# Replacements in a minibinder against a Streptomyces recombinase-like protein

The target was a recombinase-like domain-containing protein from Streptomyces.

Target sequence: MTTDTWPYLDPHQSRHHEPTPYELKLARTLEEIFTRDGHDLADVVAGLNARQVHTPAGEPWTEETFRTEMHRLGA

Starting minibinder: MNMLERQARLILAAESLESYKKYVYIAKFFAEGAGDKELARIIERAARLVERGEASEEEMREIKRELRRKLQ

Here is the predicted structure of the unmutated complex.
Amino acid sequence: MTTDTWPYLDPHQSRHHEPTPYELKLARTLEEIFTRDGHDLADVVAGLNARQVHTPAGEPWTEETFRTEMHRLGA
Amino acid sequence: MNMLERQARLILAAESLESYKKYVYIAKFFAEGAGDKELARIIERAARLVERGEASEEEMREIKRELRRKLQ
């Protein structure tokens, strides 16, 4: 059955709405940090690095790179 | 569903003030620069209340009401 249920897959906006495996891992790691450690920016960065959850480039997070990445993920 | 919307739904599902505050803090990180400005404003207001120690059960219910309306 060939259907045109969506002649346009996303008629309102052509954006990727599904979280990637990276985004899901980041979100889950943040939940762990907030439960166990703390929620200030410094706590988050330290917690991510201590768990070896690194940037997409494979590097440790800094406060600046984390803030920049969160802006991108929220867009 | 983007990460901001995902976190907003977790806020709605929170059953305690402690869990609510946690999810609000997480959502705040995704709200900066968000495309959905209305959702971001609701979350940023909630975050300010949490940061100032002013997030009560009543404020939590009000924020959840706004989120439900927005996410329908």
């Amino acid at each position: 059955m060939t259907t045109d249920t969506w002649p346009y897959l996303d008629p309102h906006q052509s954006r990727h709405h599904e979280p990637t495996p990276y985004e899901l891992k980041l979100a889950r790691t943040l939940e762990e940090i907030f439960t166990r450690d703390g929620h200030d920016l410094a706590d988050v960065v330290a917690g991510l690095n201590a768990r070896q959850v690194h940037t997409p480039a494979g590097e440790p997070w800094t406060e600046e790179t984390f803030r920049t990445e969160m802006h991108r993920l929220g867009a | 569903m983007n990460m901001l919307e995902r976190q907003a739904r977790l806020i709605l599902a929170a059953e305690s003030l402690e869990s609510y505050k946690k999810y609000v803090y997480i959502a705040k990180f995704f709200a900066e620069g968000a495309g959905d400005k209305e959702l971001a404003r609701i979350i940023e207001r909630a975050a300010r209340l949490v940061e100032r120690g002013e997030a009560s059960e009543e404020e939590m219910r009000e924020i959840k009401r706004e989120l439900r309306r927005k996410l329908q």

All structures and binding changes here came from computational prediction rather than measurement.

## Candidate 1: arginines in place of Tyr25 and Phe29, threonine in place of Gly35, isoleucine in place of Val50

The starting binder, the first template, could not be placed reliably on the target, so these residues had no assignable contacts. The four replacements together: a worse predicted binder. This candidate could not be placed either, leaving the loss unexplained and the template unchanged.

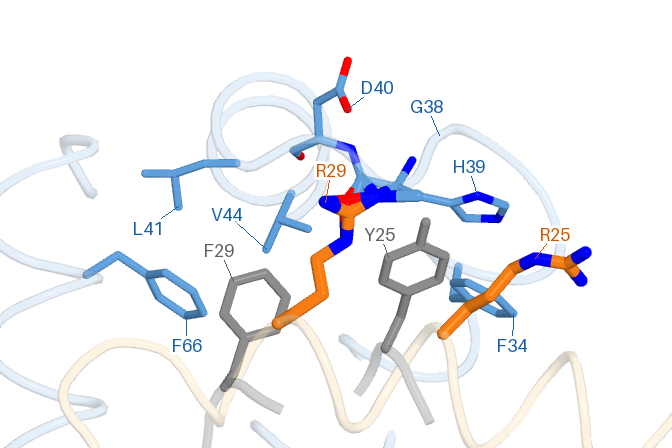
Arginines in place of binder Tyr25 and Phe29, with old side chains gray, new ones orange and target residues, including Phe34 and Phe66, blue. Only one of the repeated predictions is pictured each time, with dashes for its possible hydrogen bonds; the discussion ignores those that don't recur across predictions.

## Candidate 2: leucine in place of Phe29

Binder Phe29, in helix 2, had no dependable partners. Introduced into the template, leucine produced a large gain in predicted binding. A well-defined complex emerged, with Leu29 against target Leu30, Phe34, Phe66 and Met70. This hydrophobic patch probably accommodated leucine more easily than a bulky, rigid ring. The candidate became the template.

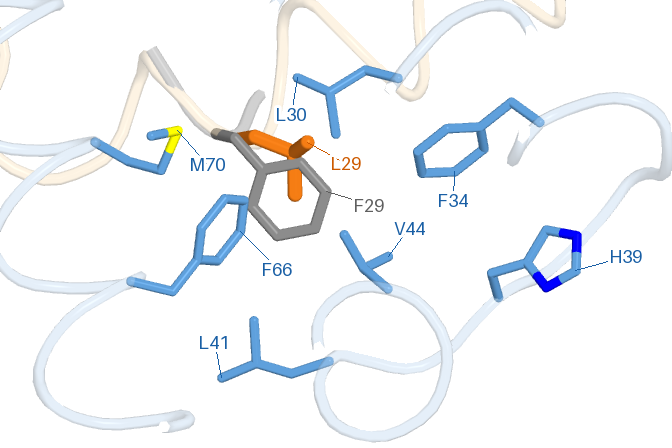
Leucine in place of binder Phe29, with target Leu30, Phe34, Phe66 and Met70.

## Candidate 3: isoleucine in place of Leu49

Binder Leu49, in helix 3, made no consistent target contact. Set against the template, the isoleucine version roughly matched it in predicted binding and was not kept. Ile49 also stayed off the interface, which likely explained the tolerance. Elsewhere, binder Glu32 gained a salt bridge to target Arg67, while binder Tyr25 lost target Asp37.

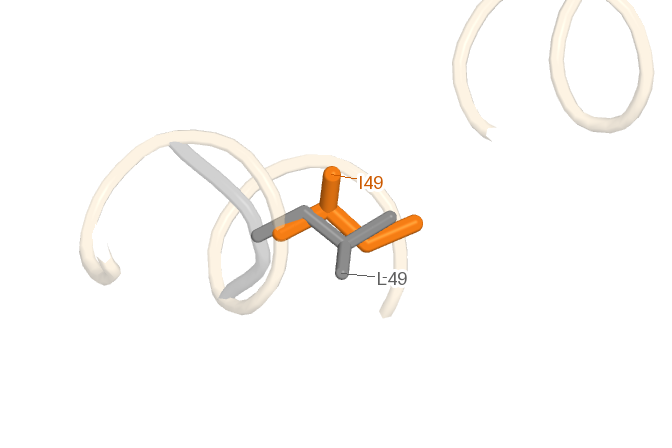
Isoleucine in place of binder Leu49, with no target residue near enough to draw.

## Candidate 4: proline in place of Arg6

Binder Arg6, in helix 1, grazed target Pro19 and Leu24. Proline here: a far worse predicted binder. No reliable complex remained, and the candidate was dropped. Proline lacks the backbone amide hydrogen used in helical hydrogen bonds, so helix distortion seemed a likelier cause than losing arginine's light contacts.

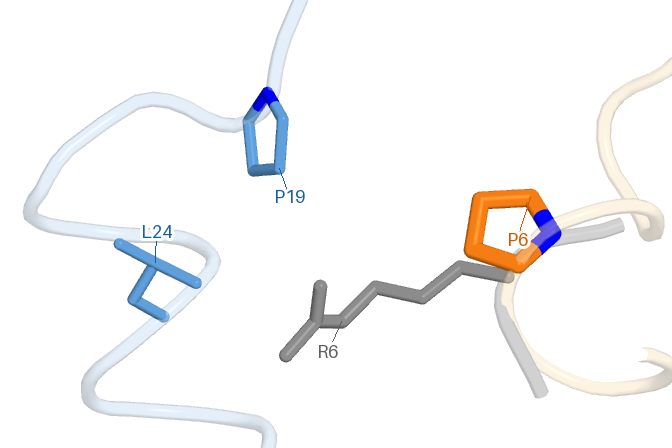
Proline in place of binder Arg6, overlaid on the earlier pose beside target Pro19 and Leu24.

## Candidate 5: phenylalanine in place of Met3

Binder Met3, in helix 1, lay against target Leu73, and their backbones shared a hydrogen bond. Placed in the template, phenylalanine produced essentially no net change in predicted binding.

The new residue reached target Glu23, Ala27 and Leu73 without that bond. Binder Arg6 and Gly35 gained hydrogen bonds to the backbones of target His17 and Gly74, respectively, while binder Tyr25 lost target Asp37. Gains and losses may have cancelled, and Met3 stayed.

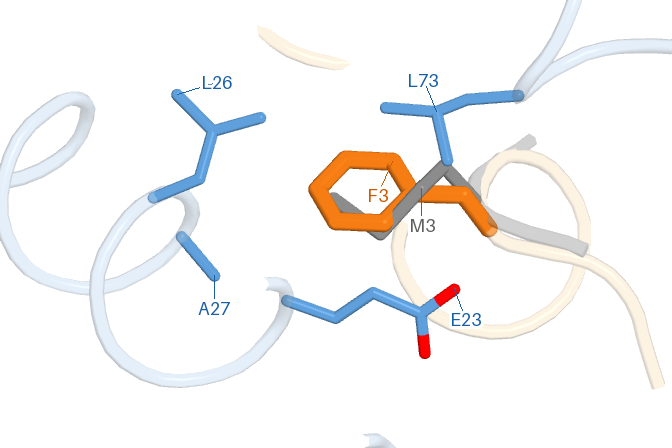
Phenylalanine in place of binder Met3 near target Glu23, Ala27 and Leu73, with the old binder overlaid on the new pose.

## Candidate 6: arginine in place of Gln7, lysine in place of Tyr23, alanine in place of Tyr25, serine in place of Ala34

In binder helix 2, Tyr23 met target Glu31, and Tyr25 covered target Phe34, Asp37 and Gly38. Binder Gln7 and Ala34 skimmed target Ala27 and Gly74, respectively. Compared with the template, this set was predicted to bind far worse. It had no dependable placement and was discarded. Removing two packed rings was a plausible cause, although no replacement was isolated.

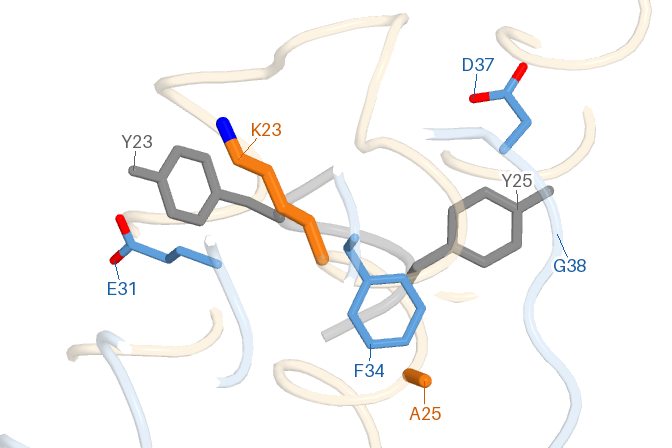
Alanine in place of binder Tyr25 and lysine in place of Tyr23, overlaid on the earlier pose near target Glu31 and Phe34.

## Candidate 7: arginine in place of Lys21, isoleucine in place of Tyr25

Binder Lys21, a helical turn from Tyr25, only brushed target Asp37, one of the tyrosine's partners. The pair of replacements: a far worse predicted binder. The complex became uncertain, and neither was kept. Isoleucine branches close to the backbone and may have fitted this helical site poorly, but the arginine could also have contributed.

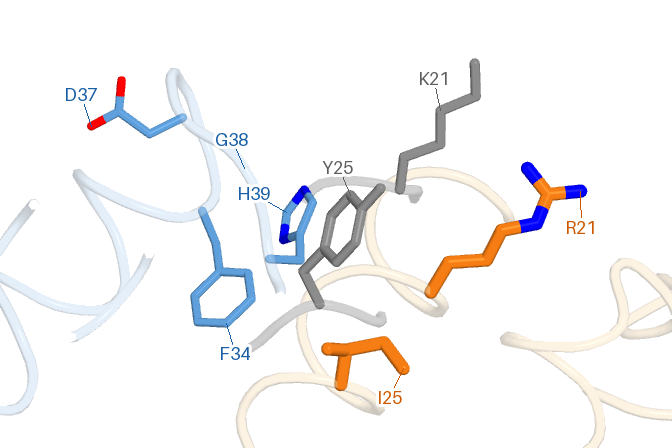
Isoleucine in place of binder Tyr25 and arginine in place of Lys21, with target Phe34 and Asp37.

## Candidate 8: histidine in place of Tyr23, aspartate in place of Phe30, serines in place of Ala34 and Gly35

Binder Phe30, in helix 2, rested on target Leu30, Met70 and Leu73, and binder Tyr23 on target Glu31. The binder's loop residues Ala34 and Gly35 lightly touched the target's C-terminal end. Introduced together, the replacements produced a large loss in predicted binding. No reliable arrangement survived, and the template stood. A charge facing hydrophobic residues was one likely cause among the four changes.

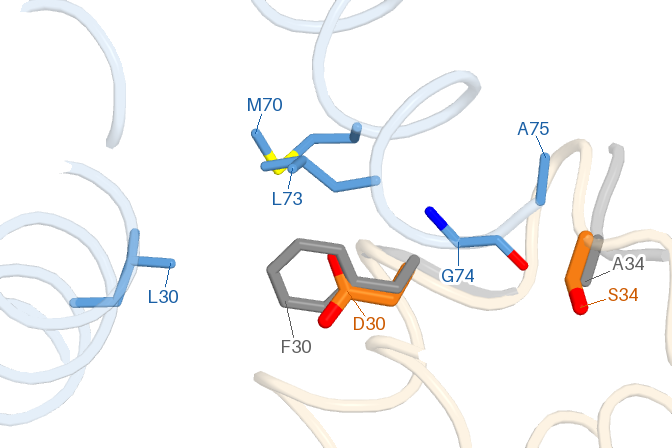
Aspartate in place of binder Phe30 and serine in place of Ala34, overlaid on the earlier pose near target Leu30, Met70 and Gly74.

## Candidate 9: threonine in place of Phe30

Here binder Phe30, which spanned target Leu30, Met70 and Leu73, changed alone. The candidate fell far below the template in predicted binding. It could not be positioned with confidence and was dropped. Since even an uncharged replacement was costly, the site appeared to need a large hydrophobic surface that small, polar threonine could not supply.

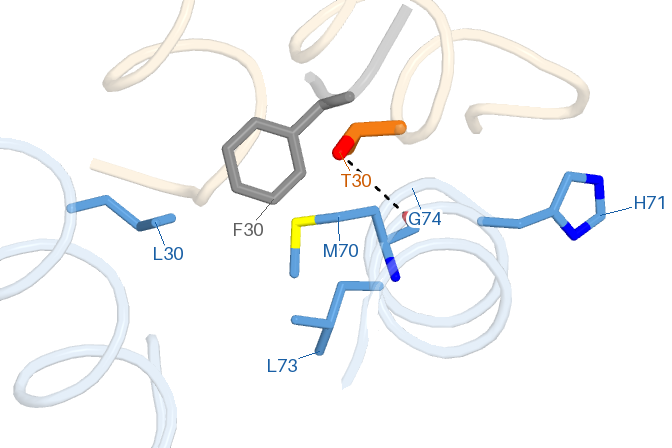
Threonine in place of binder Phe30, with target Leu30, Met70 and Leu73.

## Candidate 10: lysine in place of Ile26

Binder Ile26, in helix 2, nestled against target Leu30, Glu31 and Phe34. Lysine here: a far worse predicted binder. The complex lost its definition, and Ile26 stayed. Although lysine could in principle pair with target Glu31, burying its charge beside two hydrophobic side chains probably cost more.

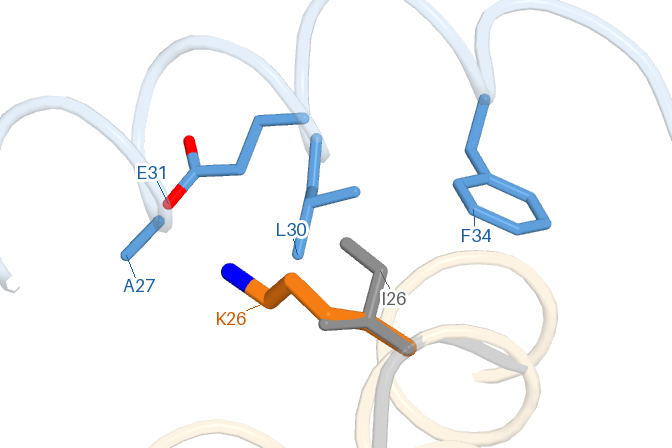
Lysine in place of binder Ile26, overlaid on the earlier pose with target Leu30, Glu31 and Phe34.

## Candidate 11: proline in place of Met1

Binder Met1 formed backbone hydrogen bonds with target His16 and His17. Introduced into the template, proline produced a gain in predicted binding and was carried forward.

Pro1 leaned on target His17, binder Asn2 gained contact with target Gly74, and binder Glu32 lost target His71. Lying ahead of helix 1, proline may have stiffened the terminus without disturbing the helix, though the contacts alone did not explain the gain.

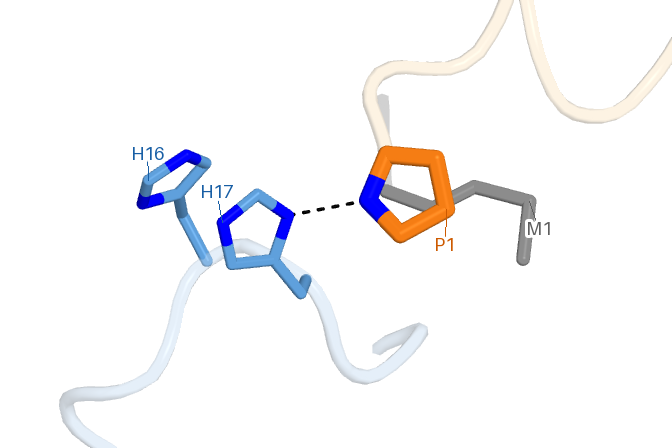
Proline in place of binder Met1, with target His16 and His17.

## Candidate 12: tryptophan in place of Gln7, leucine in place of Tyr25

Binder Gln7, in helix 1, scarcely reached target Ala27, while binder Tyr25 lay across target Phe34, Asp37 and Gly38. This pair outperformed the template in predicted binding, and the candidate succeeded it.

Trp7 made fuller contact with target Ala27, and Leu25 kept only target Phe34. Both matched nonpolar surface to nonpolar surface, a plausible benefit, but neither could be credited separately.

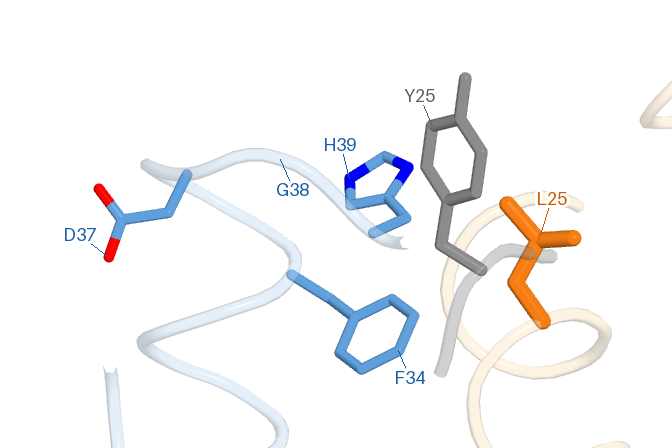
Leucine in place of binder Tyr25, with target Phe34, Asp37 and Gly38.

## Candidate 13: valine in place of Ile11

Binder Ile11, in helix 1, had no lasting target partner. Valine here: no appreciable change in predicted binding. It found no partner either, so trimming a methyl group probably mattered little, although binder Ile26 lost contact with target Glu31. The template kept Ile11.

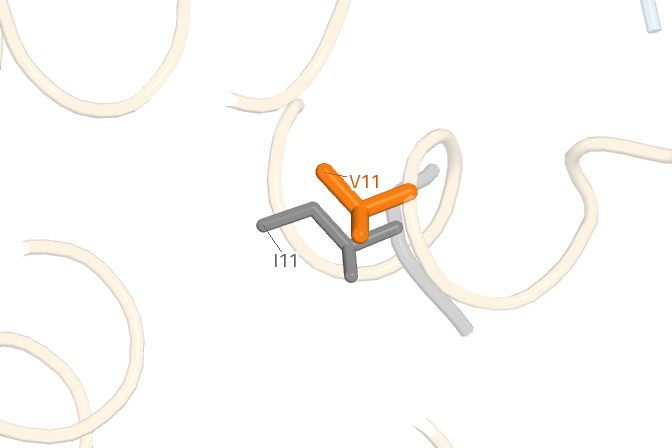
Valine in place of binder Ile11, with no target residue close enough to show.

## Candidate 14: tyrosine in place of Arg6

Binder Arg6 now contacted target Pro19 and hydrogen-bonded to the backbone of target His17. Placed in the template, tyrosine produced about the same predicted binding and was not adopted.

The binder shifted, with Tyr6 against target Pro19 and Ala27, and binder Met3 reaching target Glu23. The added packing may have offset the loss of arginine's hydrogen bond and of another from binder Asn2 to target Gly74.

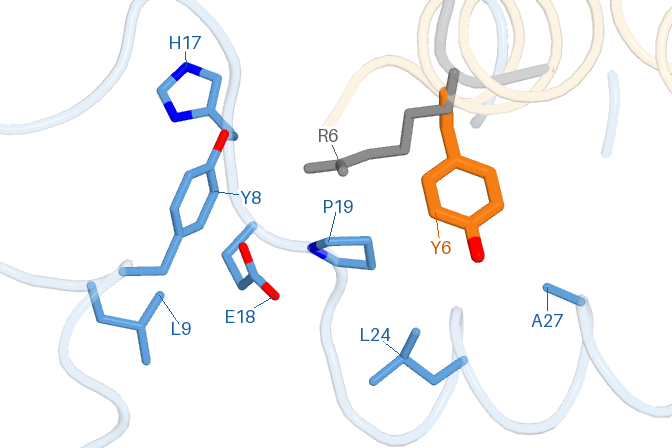
Tyrosine in place of binder Arg6, with target His17, Pro19 and Ala27.

## Candidate 15: proline in place of Arg6, methionine in place of Leu25, isoleucine in place of Glu32, leucine in place of Ala34

Binder Arg6 engaged target His17 and Pro19, and binder Leu25 met target Phe34. In the binder's loop, Glu32 formed a salt bridge with target Arg67, and Ala34 grazed target Gly74. The set underperformed the template in predicted binding and was dropped.

Pro6 met target Trp6 and Pro7, Met25 kept target Phe34, Ile32 touched target Arg67, and Leu34 reached target His71, Gly74 and Ala75. However, the salt bridge vanished, as did binder Asn2's hydrogen bonds to the target's C-terminal backbone. Those losses, or helix strain from proline, may have outweighed the new packing.

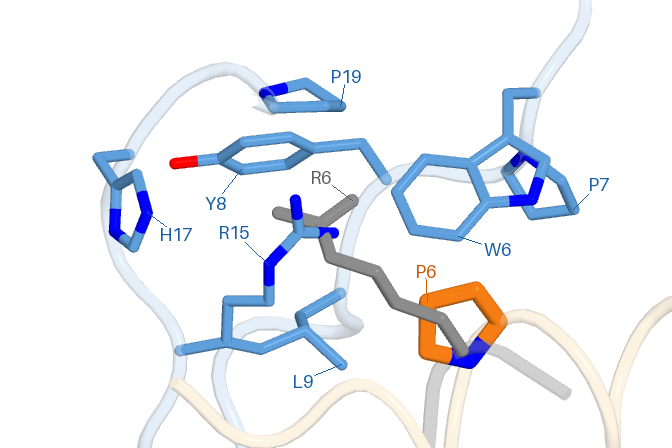
Proline in place of binder Arg6, with target Trp6, Pro7, His17 and Pro19.

## Candidate 16: isoleucine in place of Lys22

Binder Lys22, in helix 2, lay along target Glu31, Phe34 and Thr35, forming a salt bridge with the glutamate and a hydrogen bond with the threonine. Isoleucine here: a far worse predicted binder. No trustworthy complex remained, and Lys22 stayed. The site probably needed lysine's long chain and charged tip, which isoleucine could not imitate.

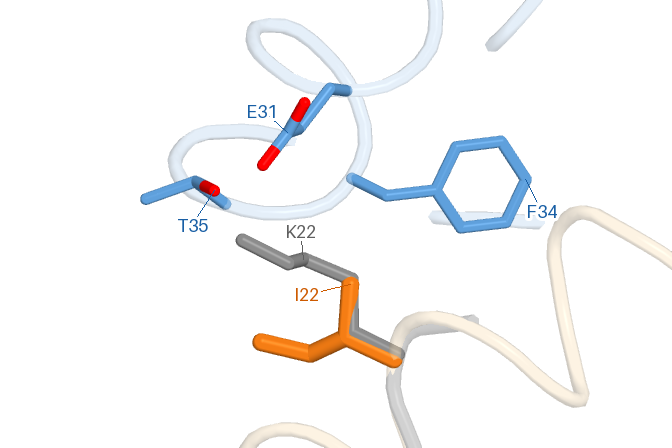
Isoleucine in place of binder Lys22, overlaid on the earlier pose with target Glu31, Phe34 and Thr35.

## Candidate 17: serine in place of Leu4, phenylalanine in place of Arg6, valine in place of Arg9, aspartate in place of Leu29

In binder helix 1, Leu4 brushed target Leu73 and Gly74, Arg6 engaged target His17 and Pro19, and Arg9 met target Tyr8. Binder Leu29 sat against target Leu30, Phe34 and Phe66. Introduced together, the replacements produced a large loss in predicted binding. The candidate had no reliable placement and was discarded. Aspartate in the hydrophobic patch was the likeliest cause, though it was not tested alone.

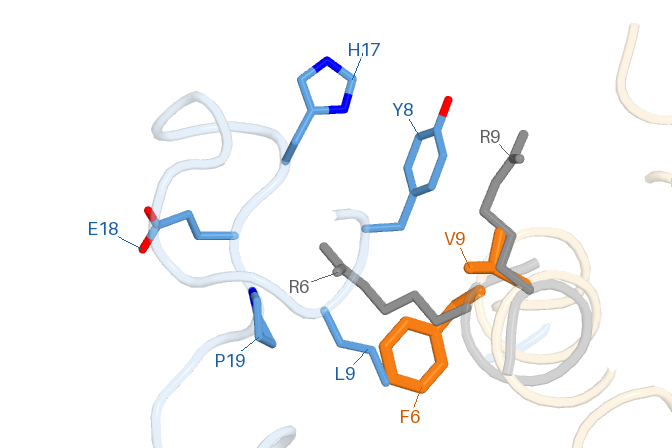
Phenylalanine in place of binder Arg6 and valine in place of Arg9, overlaid on the earlier pose near target Tyr8, His17 and Pro19.

## Candidate 18: leucine in place of Pro1, proline in place of Leu4

Binder Pro1 rested on target His17, and binder Leu4 skimmed target Leu73 and Gly74. Set against the template, this pair was predicted to bind worse and was not kept.

Leu1 met target Leu9, and Pro4 met target Gly74, against which binder Asn2 no longer packed. Despite added contacts from binder Met3 and Gly35, moving proline from the terminus into helix 1 may have unsettled this end.

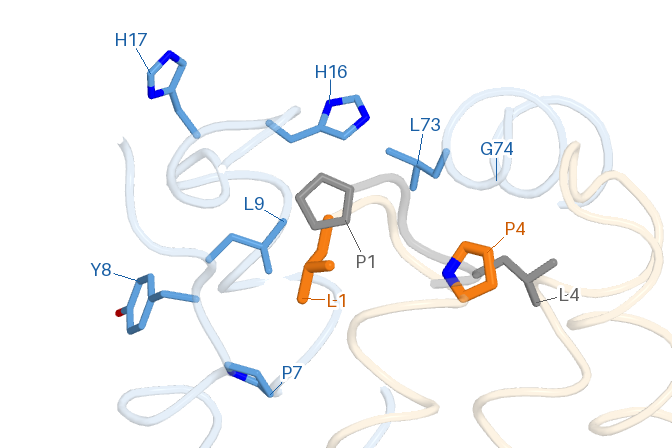
Leucine in place of binder Pro1 and proline in place of Leu4, with target Leu9, His17 and Gly74.

## Candidate 19: tyrosine in place of Arg6, aspartate in place of Glu32, threonines in place of Gly35 and Glu59

Binder Arg6 engaged target His17 and Pro19, binder Glu32 paired with target Arg67, and binder Gly35 grazed target Gly74 and Ala75. Glu59, in binder helix 4, had no consistent target partner. The four replacements together: a better predicted binder, which became the template.

The binder shifted, setting Tyr6 against target Pro19 and Ala27, and Thr35 against target Ala75. Asp32 lacked the salt bridge and only brushed target His71, while Thr59 stayed off the interface. Binder Met3 and Phe30 gained target Glu23 and Gly74, respectively. Since tyrosine alone had been neutral, the gain probably required at least one of the other replacements.

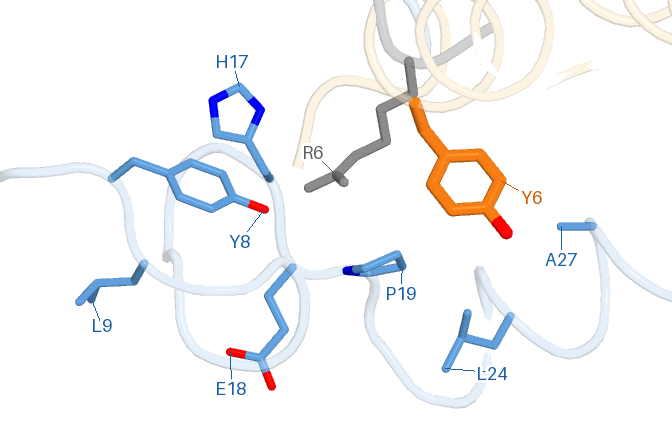
Tyrosine in place of binder Arg6, with target His17, Pro19, Leu24 and Ala27.

## What the target wants from a binder

Candidate 19 was the best design overall, with a confidently modelled interface and far better predicted binding than the start. It carried Pro1, Tyr6, Trp7, Leu25, Leu29, Asp32, Thr35 and Thr59.

Final sequence: PNMLEYWARLILAAESLESYKKYVLIAKLFADGATDKELARIIERAARLVERGEASEETMREIKRELRRKLQ

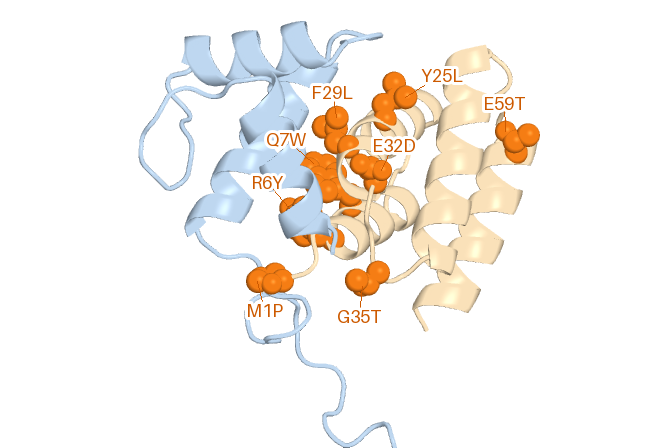
The final complex, with the target pale blue, the binder pale orange and side chains that differ from the start as orange spheres.

The predictions favored a hydrophobic face on binder helix 2, laid against target Leu30, Phe34, Phe66, Met70 and Leu73. Size mattered at each binder position: leucine did far better than phenylalanine at 29, whereas 30 favored its large ring over threonine, and 26 favored nonpolar isoleucine over lysine. At the edge, binder Lys22 supplied a long, positive partner for target Glu31. Binder Tyr23 hydrogen-bonded to that glutamate and binder Leu25 covered target Phe34, though neither position was tested alone.

Near the binder's N-terminus, the predictions favored proline at position 1 and accepted methionine or phenylalanine at 3 and arginine or tyrosine at 6. Binder Trp7 and Thr35 added packing on target Ala27 and Ala75, respectively, but were supported only as parts of sets.

The predictions argued against charged or small polar residues in the hydrophobic face, against losing Lys22, and against proline within helix 1. Conservative replacements away from the interface made little difference, and extra contacts alone did not guarantee better predicted binding.